# A minibinder at the surface of HupH

The starting design is a 92-residue minibinder that lays its first helix across its target, the HupH hydrogenase expression protein C-terminal domain-containing protein from Betaproteobacteria.

Target sequence: MTEFPIPVVGLGPGSQGGDEGLELIGSPGEMAVFAPPRVSDNASAAVRAAALEELLALRDAMRATDFARGLTRDMRGLTPAVRALVNEALGEGEVAITVQGPGRLRVQETVFAGVWRVLRDATDGQPAVDRVEAGAMPAAVIDAARAGTVRQATALAQPAGVMNAPAILAELNEHAATRLPHAPAHIVNLTLLPVTPEDLAWLGDCLGFGAVAILSRGYGNCRITSTGLRDTWWVQYFNSTDKLILNTLEVTRVPDVAPAAEEDYLDSIERLGEWIDALREEQ

Starting binder: MTRRERTFLIMLLILTNNGKIFENVKKVIEAPEEYYDDLKKLAKKDPKFVVKLKPMSEEEREEFRKQLKKVISDFLGDGEEVSLKEFLKRLR

Computed backbone of the complex, before any changes:
């Protein structure tokens, strides 16, 4: 998995999609065109057979499990050569997630929507994580976004120019405190509100930055940053030409643009089967 | 519903309905008759979305149409103007 240092997008005037951060991510937006199935020809027949067996087991597990329930497969039991080949076959899809902190948890959706690579480096007292998960969004991402958050953000001293942000903060606090487990997102549309640059900076200072950054590249880009307020996210929507078109604060478990959709996941089961069949035919 | 279709509905909801049409566990999009059937058909793919027909004045219908065209154009990138029906074929 490629390291994704997704930039934390600035929240003041002149905040634009993080062009600087894109230099650290190999062209992930360039995966819009489906490529024919292939695996490195340098792998031995035994390594290719073992990788194929793991891909078959993954496909079969996906068929046996509901999307809502999901599944997990530990990749640490594979040899490095087999694991590398499985990773090559799974590739990199639309959603990339990075988490600040020990081990630098990283989550990459594969070319099969709803199939995720989940990686964390070993830390003192905790072994490395290398697994494949299937489902809407790995729980580790939600857990990381919530870790250390407050249930009510404290309003800081208000410098001159702060006009509408205190009311916005109060609204966010109320929704974060009263949110039911499956409630749809509460969304504050900063693009339509009369907010000053000082309002935006003050909101950012009060909310703080959380540990989780999500880049969703489905159609255009969504840049999603967790905050210090529980279940509250800064979400920036870009069109296909990288123009910022919506700037929002969203109170939700995870912004709805990031999780895999079940229709896409069901298509992934079929496409994975076709991929496996193509690899078998070449052997 | 695909992730792209869901993103479109979320952006439309934010722009046309001011984000205040969230009822309990559902995202509610109030739409004029002109677009109701097409949006309802899309939204039926995900039970968290509900499209309700809303009688609108001519001014309200024109504002909705303007915002819908904006979402479609921003989604396509170059200000391209296409109908909702044509856009939904491309959105998949």
């Amino acid at each position: 998995m490629t390291e994704f240092p997704i930039p934390v997008v600035g929240l003041g005037p002149g905040s634009q999609g993080g062009d600087e951060g894109l230099e650290l991510i190999g062209s992930p937006g360039e995966m819009a065109v489906f490529a024919p199935p292939r695996v490195s020809d340098n792998a031995s027949a035994a390594v290719r057979a073992a990788a194929l067996e793991e891909l078959l087991a993954l496909r079969d597990a996906m068929r046996a499990t509901d999307f809502a329930r999901g599944l997990t497969r530990d990749m640490r039991g594979l040899t490095p050569a087999v694991r590398a080949l499985v990773n090559e076959a799974l590739g990199e899809g639309e959603v990339a997630i990075t988490v600040q902190g020990p081990g630098r948890l990283r989550v990459q959706e594969t070319v099969f929507a709803g199939v995720w690579r989940v990686l964390r480096d070993a830390t003192d007292g905790q072994p490395a994580v290398d697994r494949v998960e299937a489902g809407a969004m790995p729980a580790a991402v939600i857990d990381a976004a919530r870790a250390g958050t407050v249930r009510q953000a404290t309003a800081l001293a208000q410098p001159a120019g702060v006009m509408n942000a205190p009311a916005i903060l109060a609204e966010l606090n109320e929704h974060a405190a009263t949110r039911l487990p499956h409630a749809p997102a509460h969304i504050v549309n900063l693009t339509l509100l009369p907010v000053t640059p000082e309002d935006l900076a003050w909101l950012g200072d009060c909310l703080g930055f959380g540990a989780v950054a999500i880049l969703s590249r489905g159609y255009g880009n969504c840049r999603i940053t967790s905050t210090g307020l529980r279940d509250t996210w800064w979400v920036q929507y870009f069109n296909s030409t990288d123009k910022l078109i919506l700037n929002t604060l969203e109170v939700t478990r995870v912004p709805d643009v990031a999780p895999a959709a079940e229709e896409d996941y069901l298509d992934s089961i079929e496409r994975l089967g076709e991929w496996i069949d193509a690899l078998r035919e070449e052997q | 519903m695909t992730r792209r279709e869901r993103t479109f509905l979320i952006m439309l909801l934010i722009l046309t309905n001011n984000g205040k049409i969230f009822e309990n566990v559902k995202k509610v999009i109030e739409a004029p008759e002109e677009y109701y059937d097409d949006l309802k058909k899309l939204a039926k793919k995900d039970p968290k979305f509900v499209v309700k027909l809303k009688p609108m004045s001519e001014e309200e219908r024109e504002e909705f149409r303007k915002q819908l065209k904006k979402v479609i154009s921003d989604f396509l990138g170059d200000g391209e103007e296409v109908s909702l029906k044509e856009f939904l074929k491309r959105l998949r």

Early in that helix, binder R3 forms salt bridges with target E94 and E109, and binder R6 hydrogen-bonds to the backbone of a target loop. Further along, binder M11, I14 and L15 cover a largely hydrophobic patch on the target's strands, while helix 3 rests against target Y219, N239 and I245.

All structures and binding effects here come from computation, not experiment. Each step is compared with the baseline, the best design up to that point.

## Helix 1 and the N-terminus

Step 1. True or false: relative to the starting design, R4Y+I14T would favor binding.

Prediction: False; it would strongly disfavor binding. Binder Y4 keeps the arginine's contact with target Y219 and adds G218. Binder T14 gains a backbone hydrogen bond to target N189 but loses the isoleucine's contacts with I187 and Y237. A smaller, polar residue probably covers this patch poorly, though the step does not separate the mutations.

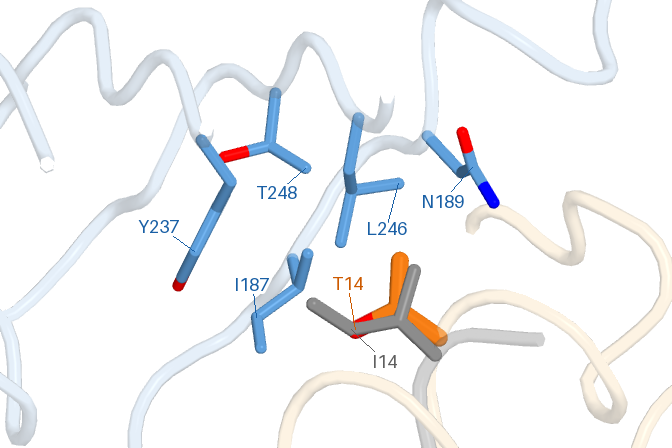
I14T beside target I187, N189, Y237 and L246, with the old side chain gray, the new one orange and target residues blue. Dashes in these pictures mark polar contacts in a single prediction; the description keeps to bonds found in a majority of the models.

Step 2. Does T2H+R3M improve binding to the target?

Prediction: No, it makes binding much worse. In the baseline, binder T2 lies against target E263 and D264, and binder R3 pairs with target E94 and E109. The variant cannot be placed reliably, so its contacts are unknown. Removing a positive charge from such acidic surroundings is a plausible cause.

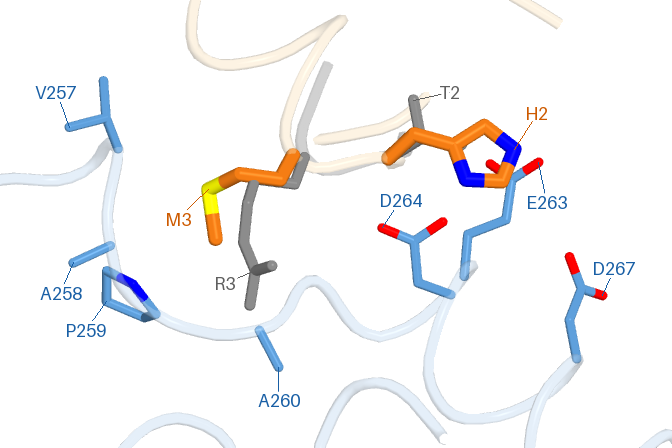
T2H+R3M laid onto the earlier design's pose, near target P259, E263 and D264.

## Helix 3 and the target's strands

Step 3. In the model, does D74F tighten or loosen the complex?

Prediction: It tightens the complex greatly. On helix 3, binder D74 touches target N239 and I245. F74 instead lies against target G220, N221, Y237 and F238, and its backbone hydrogen-bonds to that of G220. An aromatic ring likely suits this partly aromatic surface better than a carboxylate, which is costly to shield from water.

Elsewhere, binder R4 gains a salt bridge to target E94, while binder R3, M11 and I14 give up some contact. D74F joins the baseline.

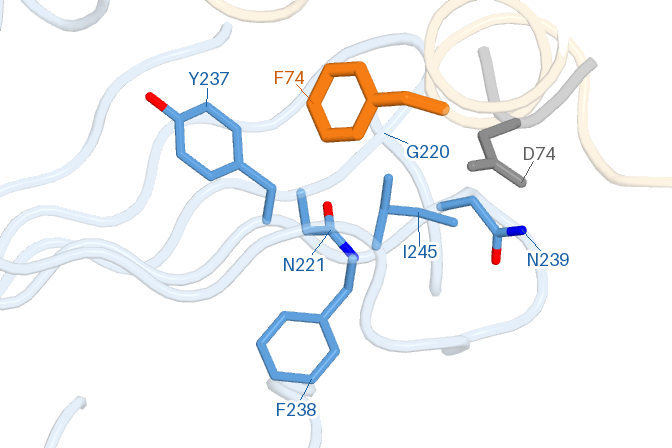
D74F among target G220, N221, Y237, F238, N239 and I245.

Step 4. Briefly: what does R4N+L13W do to binding?

Prediction: Improves it. Binder L13 has no lasting target contact, whereas the larger W13 reaches target I187. Binder N4 stays against target Y219 but gives up the salt bridge to E94. Binder F74 also picks up target I245. The added hydrophobic contact may outweigh the lost charge pair, but neither mutation can be credited alone. Both carry forward.

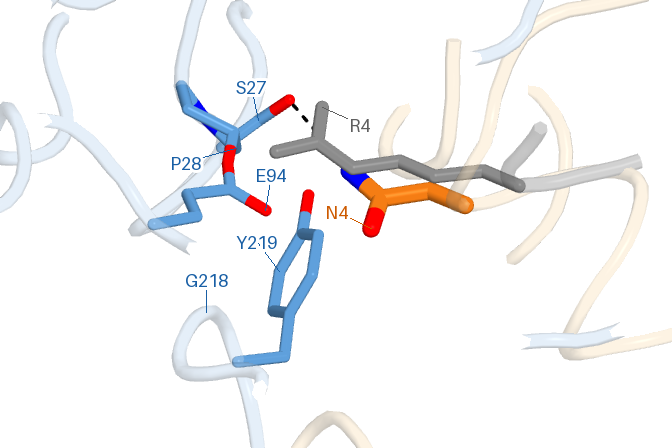
R4N near target E94, G218 and Y219.

Step 5. True or false: relative to the baseline, W13I+I14K would favor binding.

Prediction: False; it would disfavor binding. Binder I13 no longer reaches target I187. Binder K14 keeps contact with target I187 and L246, hydrogen-bonds to Y237 and forms a salt bridge with E250, but loses T248. These polar bonds may not repay the lost tryptophan contact and the cost of putting a charge among hydrophobic groups.

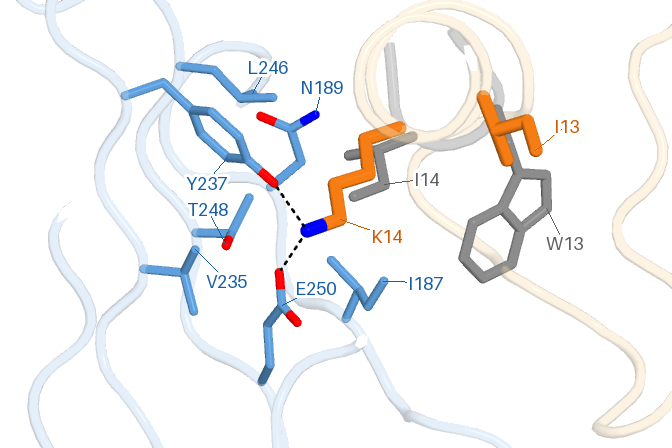
W13I+I14K with target I187, Y237, L246 and E250.

Step 6. Does N4L+I14Y improve binding?

Prediction: No, it makes binding worse. Binder L4 touches target Y219 just as N4 does. Binder Y14 retains much of the isoleucine's packing and hydrogen-bonds to target E250. The following binder loop gains backbone hydrogen bonds, but binder W13 and F74 lose target I187 and I245, respectively. The bulky ring may shift its neighbors out of place.

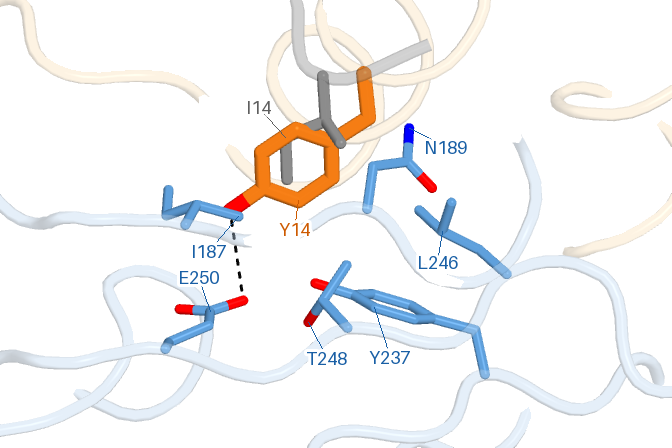
I14Y with target I187, N189, L246, T248 and E250.

## Charged positions around the interface

Step 7. Does R3V+K70F tighten or loosen the modelled complex?

Prediction: It loosens the complex severely. In the baseline, binder K70 rests on target I245 and binder R3 bridges to target E94 and E109. The variant has no dependable placement. Both variants lacking R3 fare very poorly, which suggests that its salt bridges matter, although each carries a second mutation.

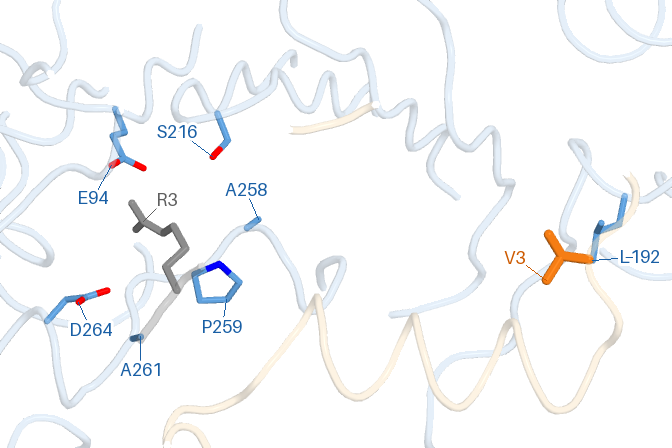
R3V laid onto the earlier design's pose, near target E94, P259 and D264.

Step 8. Briefly: K89V and binding?

Prediction: No appreciable effect. Neither lysine nor valine at this position in binder helix 4 makes sustained contact with the target, so the interface probably has little to gain or lose. The baseline keeps K89.

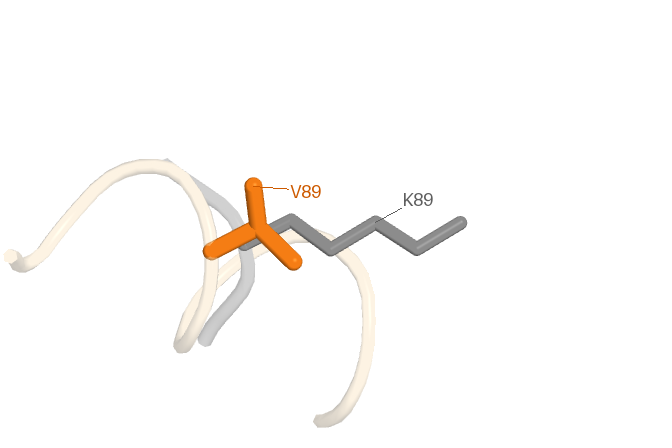
K89V, with no target residue close enough to be drawn.

Step 9. True or false: R90L would favor binding.

Prediction: False; binding would be essentially unaffected. Binder R90 hydrogen-bonds to target Y219 through its backbone, and L90 does the same. A main-chain bond can survive a change of side chain, which may explain the tolerance. R90 stays.

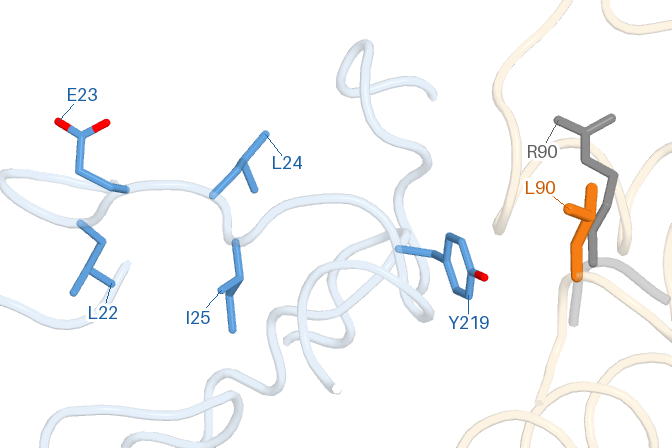
R90L near target Y219 and the stretch from L22 to I25.

Step 10. Does R6D+K89I improve binding?

Prediction: No, it makes binding far worse. Binder R6 donates hydrogen bonds to the backbone of target D256 and P259, while binder K89 has no regular partner. The variant's position is too uncertain to show contacts. Since position 89 tolerates valine, suspicion falls on the aspartate, which would bring negative charge toward backbone carbonyls and acidic side chains.

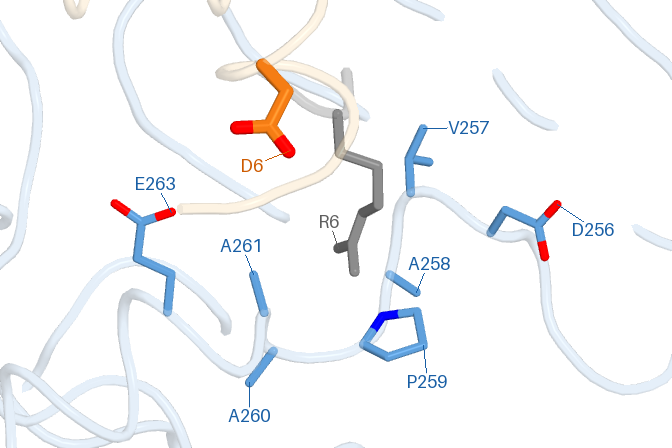
R6D laid onto the earlier design's pose, beside target D256, P259 and E263.

## The loops at the rim

Step 11. In the model, does F22D+V25G tighten or loosen the complex?

Prediction: It tightens the complex. In the baseline, binder F22 only grazes target A185 and H186, and D22 makes no lasting contact. Binder G25, like the valine, just brushes target P184. Elsewhere, binder R6 gains a hydrogen bond to the backbone of target V257, and binder R90 loses its bond to target Y219. The loop may settle more comfortably, but the contacts do not clearly explain the gain. Both mutations enter the baseline.

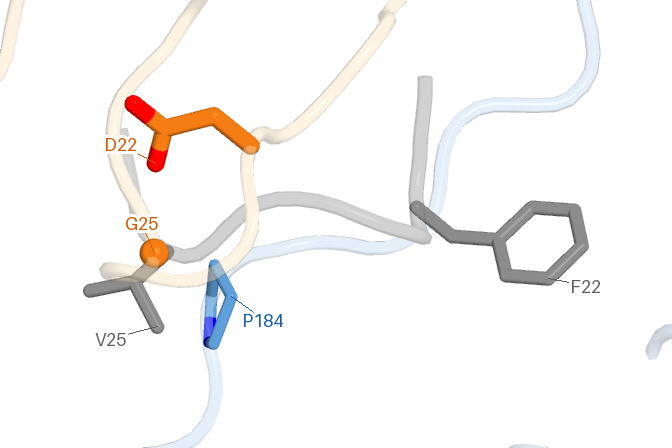
F22D+V25G near target P184, with the old binder laid onto the new pose.

Step 12. Briefly: how does I21L affect binding?

Prediction: Hardly at all. Both side chains at this binder loop position rest on target P184, as might be expected from their similar size and chemistry. Binder R6 loses its bond to target V257 without evident cost. I21 stays.

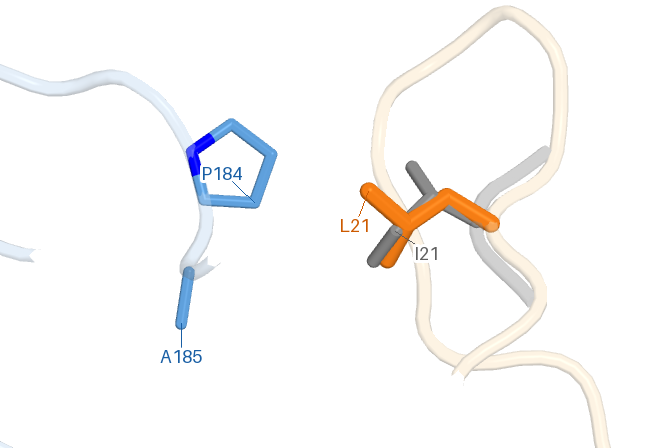
I21L beside target P184 and A185.

Step 13. True or false: T2R+R92H would favor binding.

Prediction: False; binding would stay about the same. Binder R2 keeps the threonine's contacts and adds salt bridges to target E263, D264 and D267. At the binder's other end, H92 loses the arginine's bridges to target E263 and D267 and only skims Y219. One arginine may simply take over from another at the same acidic helix. Neither mutation is kept.

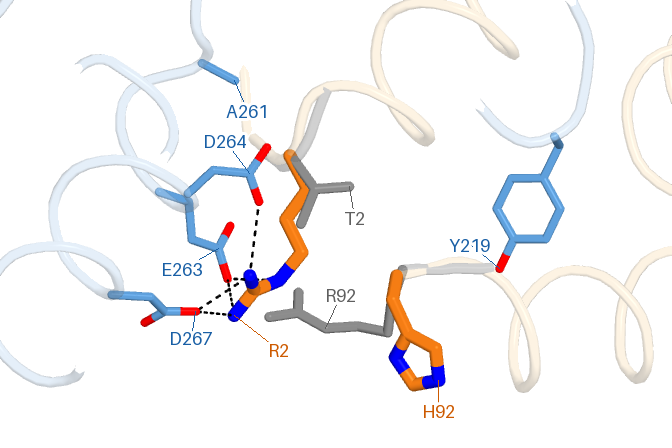
T2R+R92H with target Y219, E263, D264 and D267.

## The flanks of helix 1 and the adjoining loop

Step 14. Does W13Y improve binding?

Prediction: No, it is roughly neutral. Binder Y13 touches target I187 more lightly than tryptophan does. Binder T7 gains contact with target V257, while binder F74 loses target I245. The full reach of tryptophan appears dispensable, though the baseline retains it.

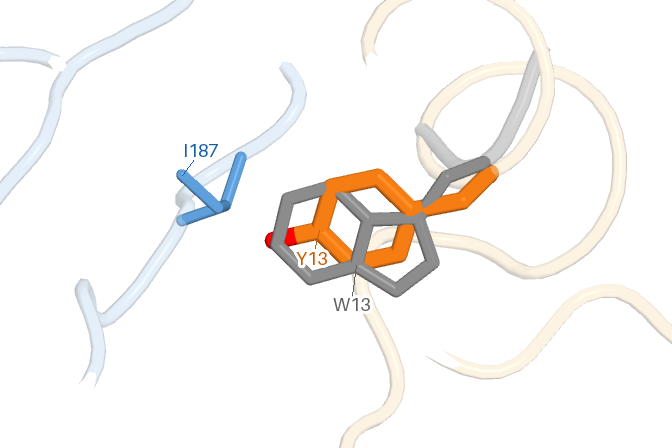
W13Y beside target I187.

Step 15. Does I21M tighten or loosen the modelled complex?

Prediction: Neither; it holds about as well as before. Binder M21 keeps the contact with target P184 and extends to A185, and binder N18 gains a hydrogen bond to target N189. These additions at the edge seem to be worth little, and I21 remains.

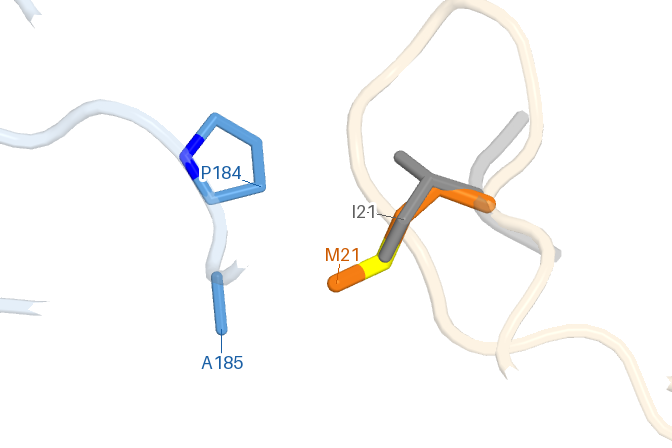
I21M beside target P184 and A185.

Step 16. Briefly: R6M+K27L and binding?

Prediction: No clear effect. Binder M6 rests against target D256 but lacks the arginine's hydrogen bonds to that loop. On the binder's first strand, L27 loses the lysine's salt bridge to target D256. Other contacts may compensate, as binder K48 now pairs with D256 and binder R3 bonds to the backbone of target P259. The pair is not kept, but it suggests that step 10 suffers more from added negative charge than from lost hydrogen bonds.

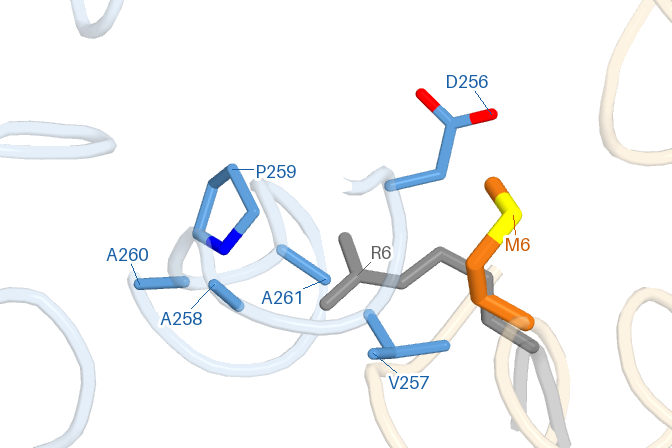
R6M along the target loop from D256 to A261.

Step 17. True or false: relative to the baseline, N4Y would favor binding.

Prediction: False; binding would be little changed. Binder Y4 keeps the contact with target Y219 and adds packing and a hydrogen bond with E94, to no clear benefit, so N4 stays. This tolerance of tyrosine points to I14T as the likelier problem in step 1, although the baseline differs.

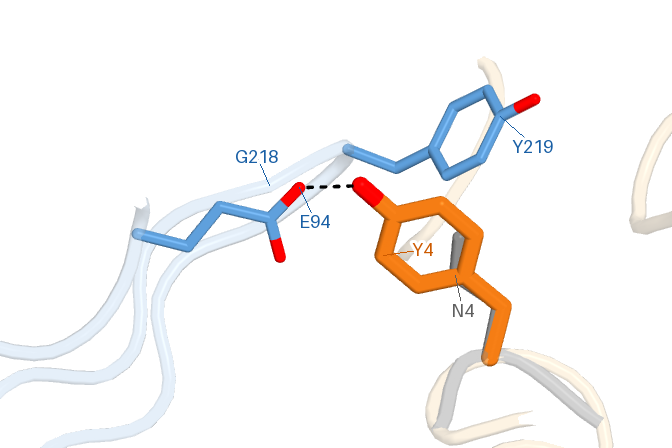
N4Y with target E94, G218 and Y219.

## The whole interface

The best design overall comes from step 11 and carries R4N+L13W+F22D+V25G+D74F. It is predicted to bind far better than the start, and its interface is modelled with confidence.

Final binder: MTRNERTFLIMLWILTNNGKIDENGKKVIEAPEEYYDDLKKLAKKDPKFVVKLKPMSEEEREEFRKQLKKVISFFLGDGEEVSLKEFLKRLR

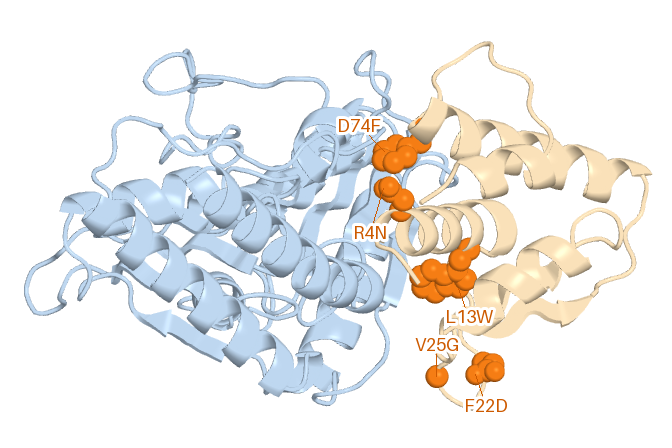
The final complex, with the target pale blue, the binder pale orange and side chains that differ from the start as orange spheres.

What does this target want from a binder? The predictions favor a hydrophobic center. The clearest case is phenylalanine at binder position 74, against target G220, N221, Y237 and F238, the only gain traced to a single mutation. Binder M11, I14 and L15 cover the target's strands around L246. Position 14 appears to prefer a medium-sized aliphatic side chain: variants with threonine, lysine or tyrosine all fare worse despite added polar bonds, though each includes another mutation.

Beside that center, the predictions favor arginine at binder position 3, facing target E94 and E109. They allow more freedom at binder positions 4, 21, 89 and 90, accept tryptophan or tyrosine at 13, and favor aspartate at 22 together with glycine at 25 over the original hydrophobic pair. The choices they argue against are removing the binder's charge at 3, placing aspartate at 6 or 74, and putting a polar or bulky side chain at 14.